# Fitting a minibinder to a sulfur carrier protein

A loop tyrosine, its ring surrounded by binder side chains, is the landmark of this site. The target is the molybdopterin synthase sulfur carrier subunit from Bacillales, and its partner is a 92-residue minibinder. All structures here are modelled, and every binding outcome is predicted from them rather than measured.

Target sequence: MIRVLYFAGLRDLTGKPEEIIDRREWTVQGFMDWAKATYPEFGDKTVFVAINEEYARPDDVIQAGDTVAMIPPVSGG

Starting binder: SLLELFEEAYSELEEAAENMENEEDREAQQRIAAQFAEEFAGNPEAVEAAEENRDAGEASLNRIIEAFEREGLREGQRLMMRLLFKVYELLQ

Folding the sequences together gives this model.
């Protein structure tokens, strides 16, 4: 299980503060693709991804038990 | 408590600055830590505001995180990201 947190305005965009996803392993790129497919309002918005308190890169791998955060960039929105 | 989380984080930021050998990094760390202290640590109104408007509080913390990232200060960035997660858990 992977726990996803939606910070700030992303909570409004998804309609929920967090989500549990039944996966053991997931690339950050795959997660971002899923998020954009699931919530079309993400579109091409810039969103940062963090795994367990550190910014992550697209080729990083999310493991079961990880907490993943989607964080909007500061200013303007 | 949220106030205790803010005060602990500020203490950790100051400790990280004390351990820095690079003067420019130390000065940047101290400057951003002071910004955090002014906005959050030891500030009961900041606690109340964050509890009343989670999005605004999170955006303010994220502003601090981005400031550390912009300066290349990874320890400060990590400490503030950890605080962001702890605040989320506390305000659930």
């Amino acid at each position: 299980m992977i726990r996803v947190l939606y910070f700030a305005g992303l909570r409004d965009l998804t309609g929920k503060p967090e989500e549990i996803i039944d996966r053991r392993e997931w690339t950050v790129q795959g997660f971002m693709d899923w998020a954009k497919a699931t919530y079309p309002e993400f579109g091409d918005k810039t969103v940062f991804v963090a795994i367990n308190e550190e910014y992550a890169r697209p080729d990083d791998v999310i493991q079961a038990g990880d907490t993943v955060a989607m964080i909007p960039p500061v200013s303007g929105g | 408590s949220l106030l205790e989380l803010f005060e602990e984080a500020y203490s950790e930021l100051e400790e990280a600055a004390e351990n820095m050998e690079n003067e420019e990094d130390r000065e940047a760390q101290q400057r951003i830590a002071a910004q955090f202290a002014e906005e959050f640590a030891g500030n009961p109104e900041a606690v109340e505001a964050a509890e009343e408007n989670r999005d605004a509080g999170e955006a303010s913390l994220n502003r601090i995180i981005e400031a550390f990232e912009r300066e290349g200060l990874r320890e400060g960035q990590r400490l503030m990201m950890r605080l962001l997660f702890k605040v989320y858990e506390l305000l659930q």

Binder helix 4 runs past target A8, R11, Y55 and V74. Helix 5 lies across target L5, F7, A50, A69 and I71, with salt bridges to target R3 and E53. Each mutant is made from and compared with the reference, the best design so far, which at first is the starting binder.

## 1. R82Y and Q92F

Binder R82, on helix 5, forms a salt bridge with target E53, and the terminal Q92 hydrogen-bonds to target E18. The prediction for this pair against the target is strongly unfavorable.

No reliable binding pose emerges. Trading polar partners for aromatic rings may be costly, but the two effects cannot be separated.

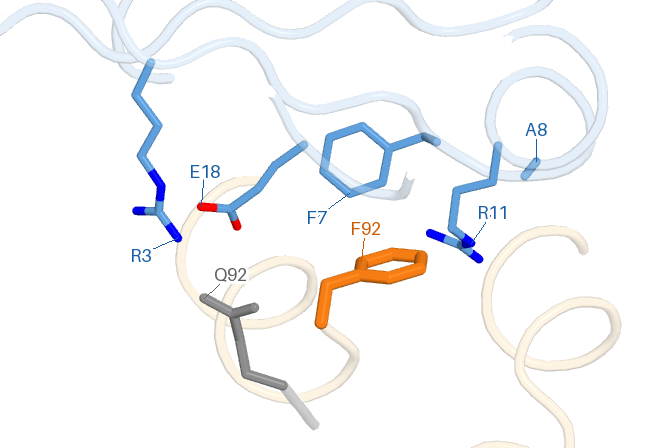
Q92F laid onto the reference pose, with the old side chain gray, the new one orange, and target R3, F7, R11 and E18 blue. These views use one predicted model apiece and draw its polar contacts as dashes; the text follows the consensus of the predictions, so the two can differ.

## 2. F85I

Binder F85, on helix 5, rests against target F7, E53, T67 and A69. Compared with the reference, F85I is predicted to reduce affinity.

Isoleucine keeps target E53 and reaches L5 but leaves the others. Hydrophobicity alone seems insufficient, probably because a short, branched side chain cannot span the patch as a ring does.

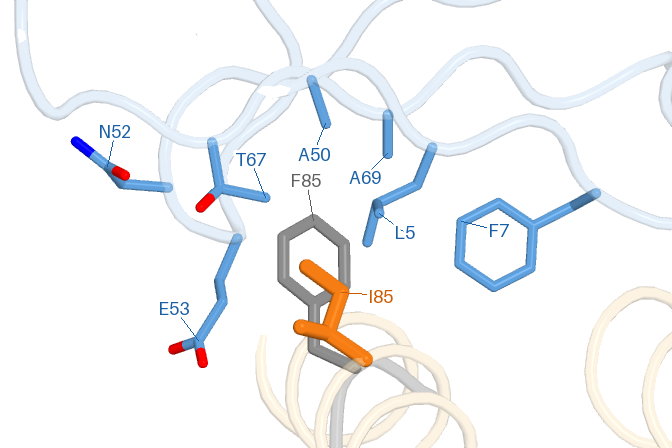
F85I among target L5, F7, E53, T67 and A69.

## 3. E66R and F85R

Binder E66, on helix 4, touches target V74 and hydrogen-bonds to its backbone, while F85 covers the patch around target F7. In silico, this mutant's affinity falls far below the reference's.

The complex cannot be modelled with confidence. Burying a charge at position 85 is a plausible cause, though E66R may contribute.

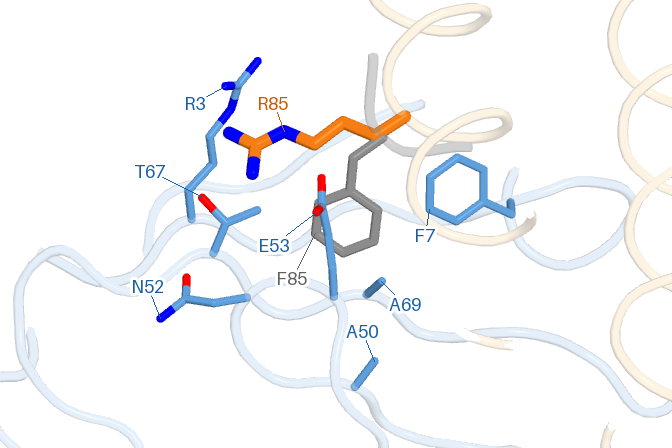
F85R with target F7, A50, E53, T67 and A69.

## 4. M81H

Binder M81, on helix 5, nestles among target A50, E53, Y55 and I71. Histidine here is computed to be highly unfavorable for binding.

This mutation alone leaves the binder without a dependable pose. A rigid, polar ring probably fits poorly where flexible, nonpolar methionine adapts to its neighbours.

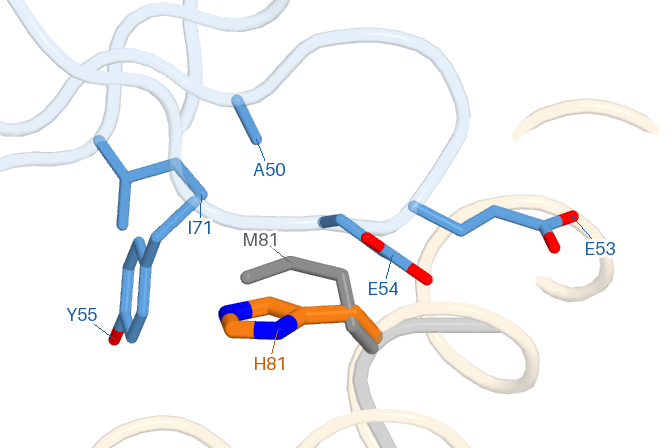
M81H superimposed on the reference pose, beside target A50, E53, Y55 and I71.

## 5. E66L and M81V

Binder E66 bonds to the backbone of target V74, and M81 reaches target A50 and I71. Together, the mutations are predicted to reduce affinity sharply.

The binder's placement is uncertain. Leucine's side chain cannot hydrogen-bond, while valine is shorter than methionine and less suited to a helix, so either could be responsible.

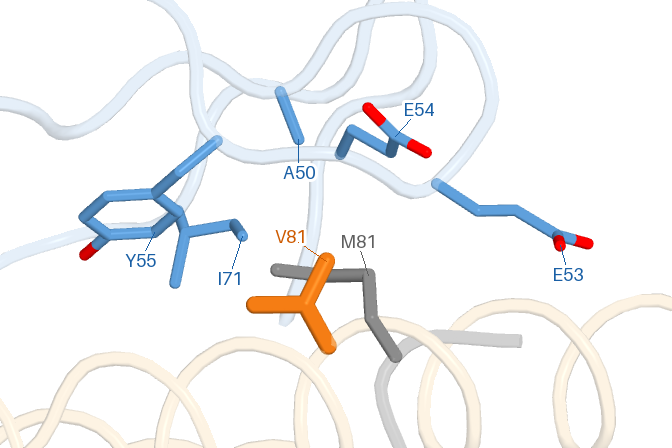
M81V near target A50, E53, Y55 and I71.

## 6. R63L and Q92F

Binder R63, on helix 4, leans on target V74, and Q92 bonds to target E18. Modelled affinity declines steeply relative to the reference.

There is no trustworthy pose to interpret. Q92F also appears in mutant 1, which makes it a suspect, but neither mutant isolates it.

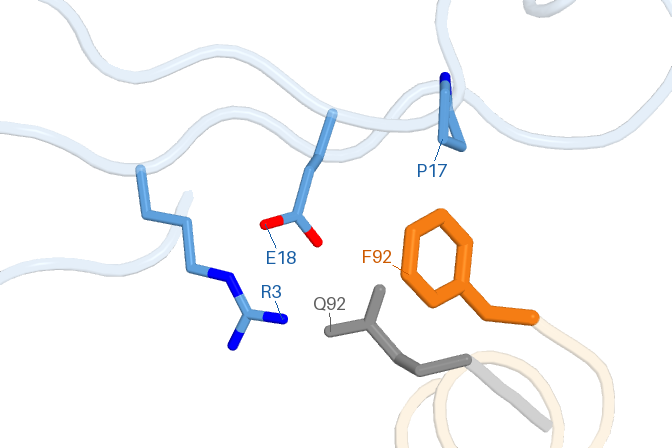
Q92F with target R3, P17 and E18.

## 7. R54E and E66R

Binder R54, on helix 4, sits near the like charge of target R11, and E66 holds the backbone of target V74. The predicted effect of reversing both charges is unfavorable.

E54 gains a salt bridge with target R11, but R66 only grazes target F48, P73 and V74, and binder Q92 loses its bond to target E18. These losses apparently outweigh the new charge pair.

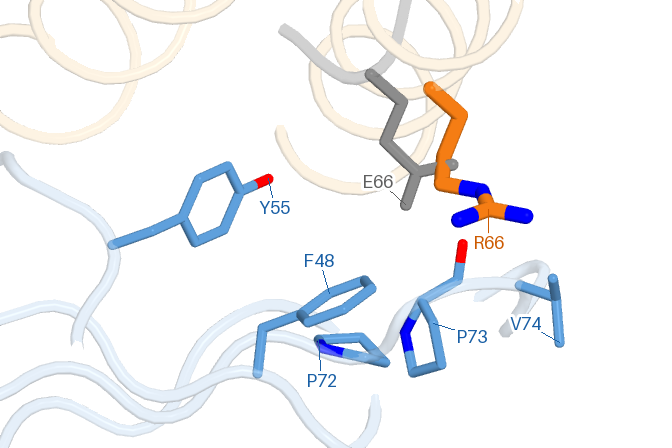
E66R beside target F48, Y55, P73 and V74.

## 8. Q77M

Binder Q77, on helix 5, lies against target Y55. Q77M is expected to lower affinity compared with the reference.

Methionine keeps that contact, and binder L84 gains target I71. However, binder E69 leaves target Y55 and binder F85 leaves target F7, suggesting that a local change can disturb packing across both helices.

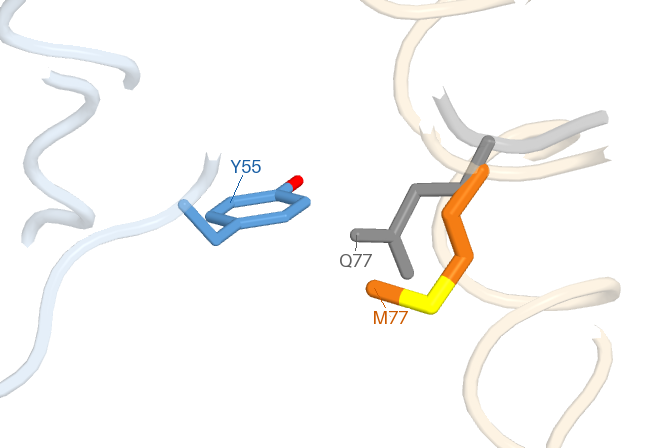
Q77M next to target Y55.

## 9. E38R and R54S

Binder E38, on helix 2, has no lasting contact with the target, while R54 lies near target R11. In silico, affinity drops below that of the reference.

S54 hydrogen-bonds to target R11, R38 stays out of the interface, and binder Q92 loses its bond to target E18. Relieving a repulsion is not enough here, and the contacts do not reveal which mutation carries the cost.

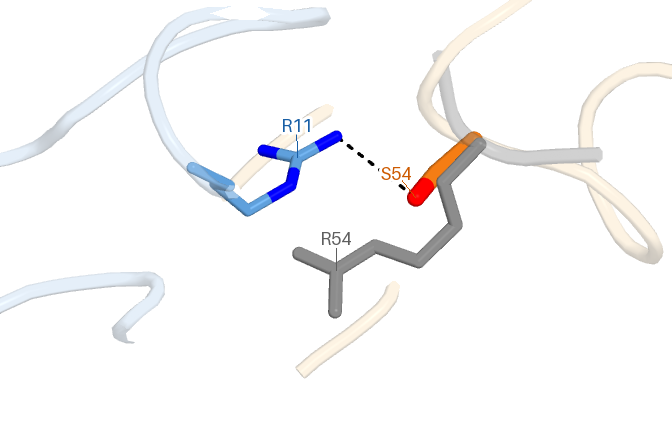
R54S next to target R11.

## 10. D55N and Y88H

Binder D55, on helix 4, touches target A8 and forms a salt bridge with target R11, but lies near the negative target D12. Binder Y88, on helix 5, covers target L5 and F7 and bonds to target E18. The prediction for this pair is favorable, and the mutant becomes the reference.

N55 hydrogen-bonds to both target R11 and D12. H88 retains target L5 and F7, adds P17, and bonds to target R11 and the P17 backbone. A neutral amide plausibly suits adjacent opposite charges, although histidine may deserve some or all of the credit.

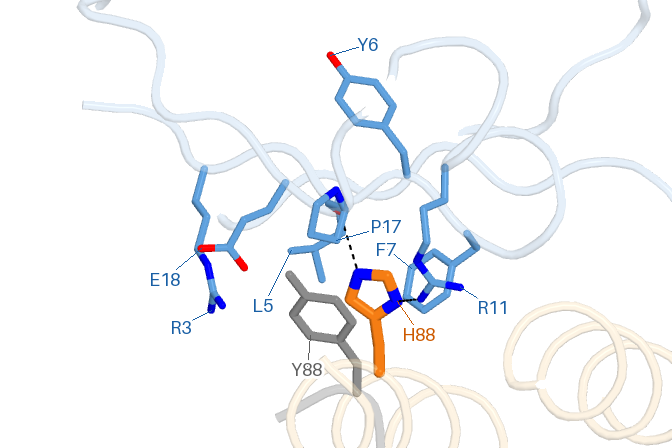
Y88H among target L5, F7, R11, P17 and E18.

## 11. R54Q and E66F

Binder R54 now presses against target R11 despite their like charges, and E66 still bonds to target V74. The mutations are predicted to enhance affinity, and both are carried forward.

Q54 hydrogen-bonds to target R11. F66 gives up the backbone bond but spreads over target F48, Y55, P73 and V74, while binder N62 slips off V74. Reduced repulsion and more buried nonpolar surface could both help.

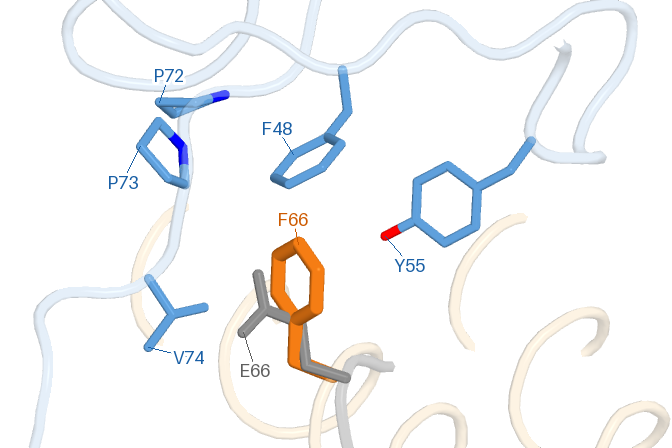
E66F with target F48, Y55, P73 and V74.

## 12. F66Q and F85L

Binder F66 covers target F48, Y55, P73 and V74, while F85 spans target L5, F7, E53, T67 and A69. Computed affinity declines relative to the reference.

Q66 bonds to target Y55 and keeps V74, and L85 retains only target F7. Both replacements cover less of the target, the likely cost, which echoes F85I.

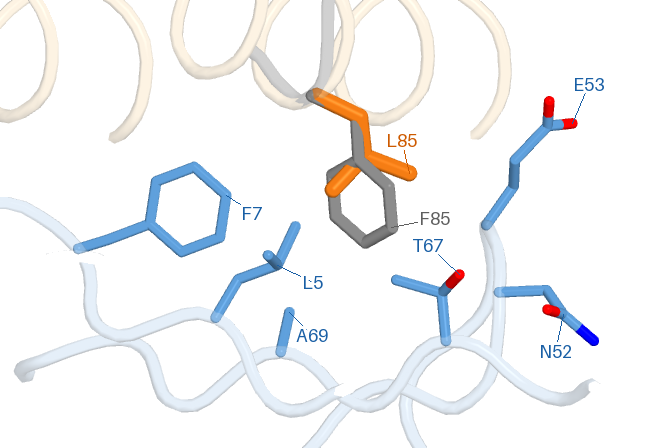
F85L among target L5, F7, E53, T67 and A69.

## 13. N62E and F66E

Binder N62, on helix 4, hydrogen-bonds to the backbone of target P72, and F66 covers the neighbouring nonpolar patch. Two glutamates here are predicted to be very unfavorable.

No convincing pose is found. Glutamate cannot donate a hydrogen bond as asparagine can, and shedding water from two charges against this surface is probably expensive.

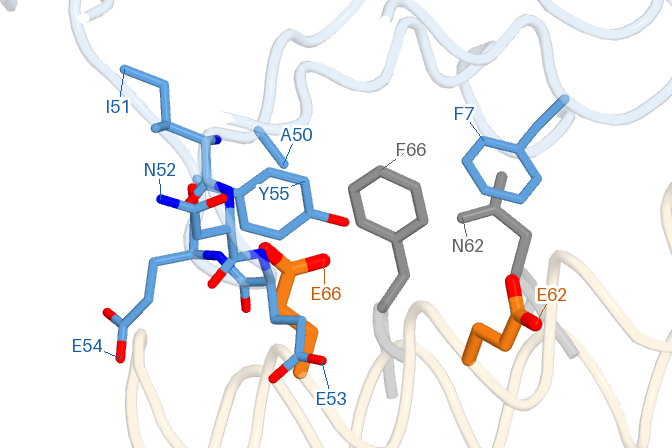
N62E and F66E laid onto the reference pose, with target F7, A50, E53, E54 and Y55.

## 14. I65T and E69R

On helix 4, binder I65 rests on target Y55, which binder E69 now only brushes. In silico, affinity improves, making this mutant the reference.

T65 keeps the tyrosine contact, and R69 lies against target F48 and Y55. Arginine's long chain and flat, positive tip suit aromatic rings, a reasonable explanation, though its effect is not separated from that of I65T.

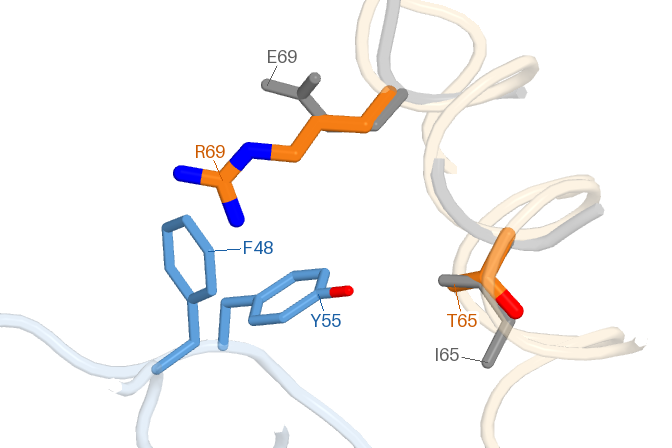
I65T and E69R beside target F48 and Y55.

## 15. A59L and E89D

Binder A59, on helix 4, skims target A8. Binder E89, on helix 5, forms a salt bridge with target R3 near the like-charged target E18. The pair is predicted to weaken binding.

L59 settles against target A8, D89 keeps the bridge, and binder E58 gains one with target R11. Meanwhile, binder Q54 loses its bond to R11, and binder E58 and R63 lose packing on target A8 and V74, respectively. The bulkier leucine may displace helix 4, or the shorter aspartate may strain the fit.

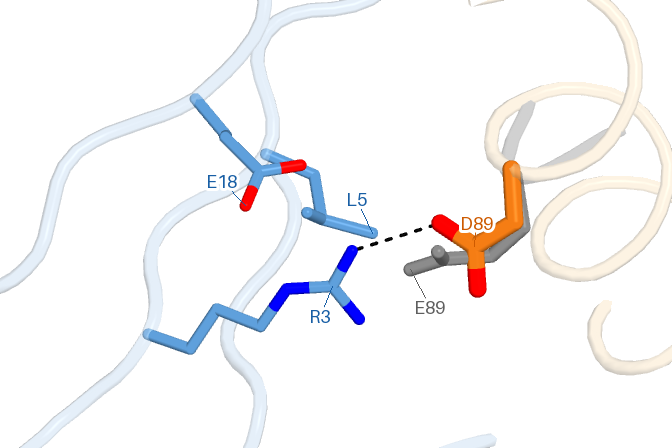
E89D with target R3, L5 and E18.

## 16. M81A and Q92F

Binder M81 sits among target A50, E53, Y55 and I71, and Q92 now touches target P17. The computed effect on binding is severely unfavorable.

A81 no longer reaches target A50 or I71, while F92 contacts target R11 and P17. Among other shifts, binder R69 leaves target Y55. A cavity at position 81 would fit the earlier results, but Q92F also remains suspect.

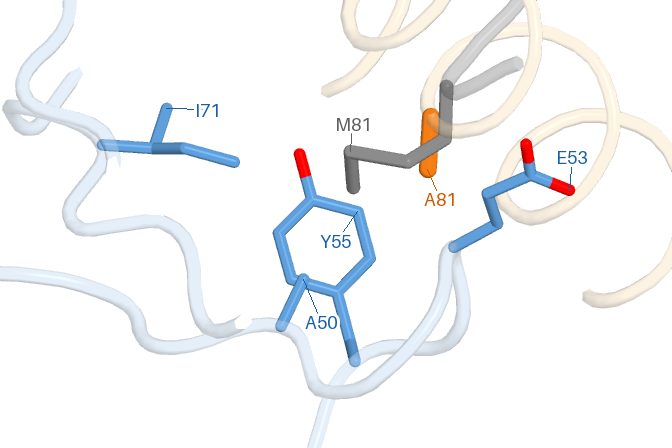
M81A near target A50, E53, Y55 and I71.

## 17. F66M and H88I

In the reference, binder F66 touches target F48 and V74, while H88 contacts target L5, F7 and P17 and bonds to the P17 backbone. These mutations are predicted to reduce affinity greatly.

M66 keeps its neighbours and adds target Y55, whereas I88 retains only target F7. Binder Q54 also loses its bond to target R11. The contacts point toward position 88 as the larger problem, without proving it.

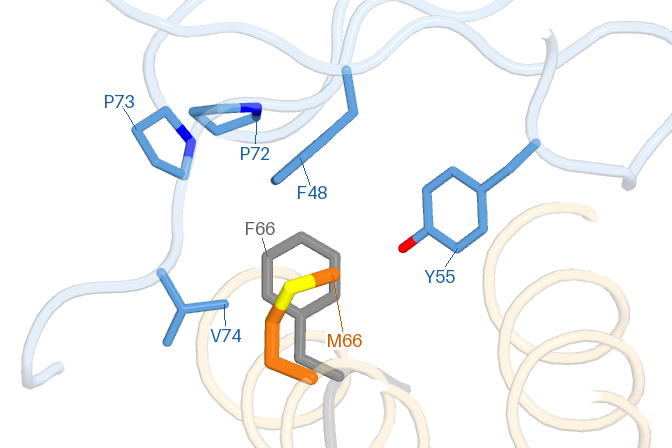
F66M beside target F48, Y55, P73 and V74.

## 18. G57A

Binder G57 lies within helix 4 and makes no persistent target contact. Modelled affinity improves over the reference, and the mutation is kept.

Alanine makes no persistent contact either, so the contacts do not explain the gain. It favors helices more than glycine does and may steady the segment carrying binder Q54, N55 and E58.

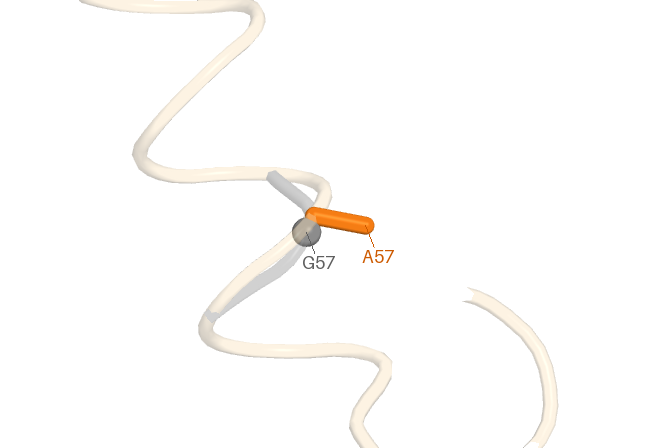
G57A, with no target residue close enough to be drawn.

## What this target wants from a binder

Mutant 18 is the best design overall and is predicted to bind far better than the start. It carries R54Q, D55N, G57A, I65T, E66F, E69R and Y88H.

Final binder: SLLELFEEAYSELEEAAENMENEEDREAQQRIAAQFAEEFAGNPEAVEAAEENQNAAEASLNRITFAFRREGLREGQRLMMRLLFKVHELLQ

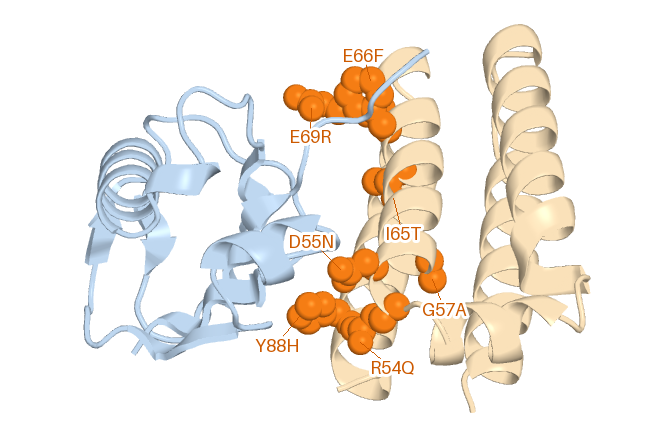
The final complex, with the target pale blue, the binder pale orange, and side chains that differ from the start as orange spheres.

The predictions favor a well-filled nonpolar centre on binder helix 5. Position 81 suits a long, flexible methionine reaching target A50 and I71, and position 85 a phenylalanine spanning target L5, F7, T67 and A69. Single mutations support both choices, as well as glutamine over methionine at 77 and alanine over glycine at 57.

Preferences at the rim are less certain because they come from paired mutations. The better-predicted binders place neutral amides at 54 and 55 near target R11 and D12, and histidine at 88 against target P17. They meet the target's F48, Y55 and V74 surface with threonine at 65, phenylalanine at 66 and arginine at 69. They also retain binder N62's backbone bond to target P72, and the salt bridges from binder R82 and E89 to target E53 and R3.

The predictions argue against shorter or polar side chains at binder 81 and 85 and, more tentatively, against paired acids at 62 and 66, arginine at 66, isoleucine at 88 and phenylalanine at 92. Since several mutants gain a salt bridge yet lose predicted affinity, weigh each new contact against what shifts elsewhere.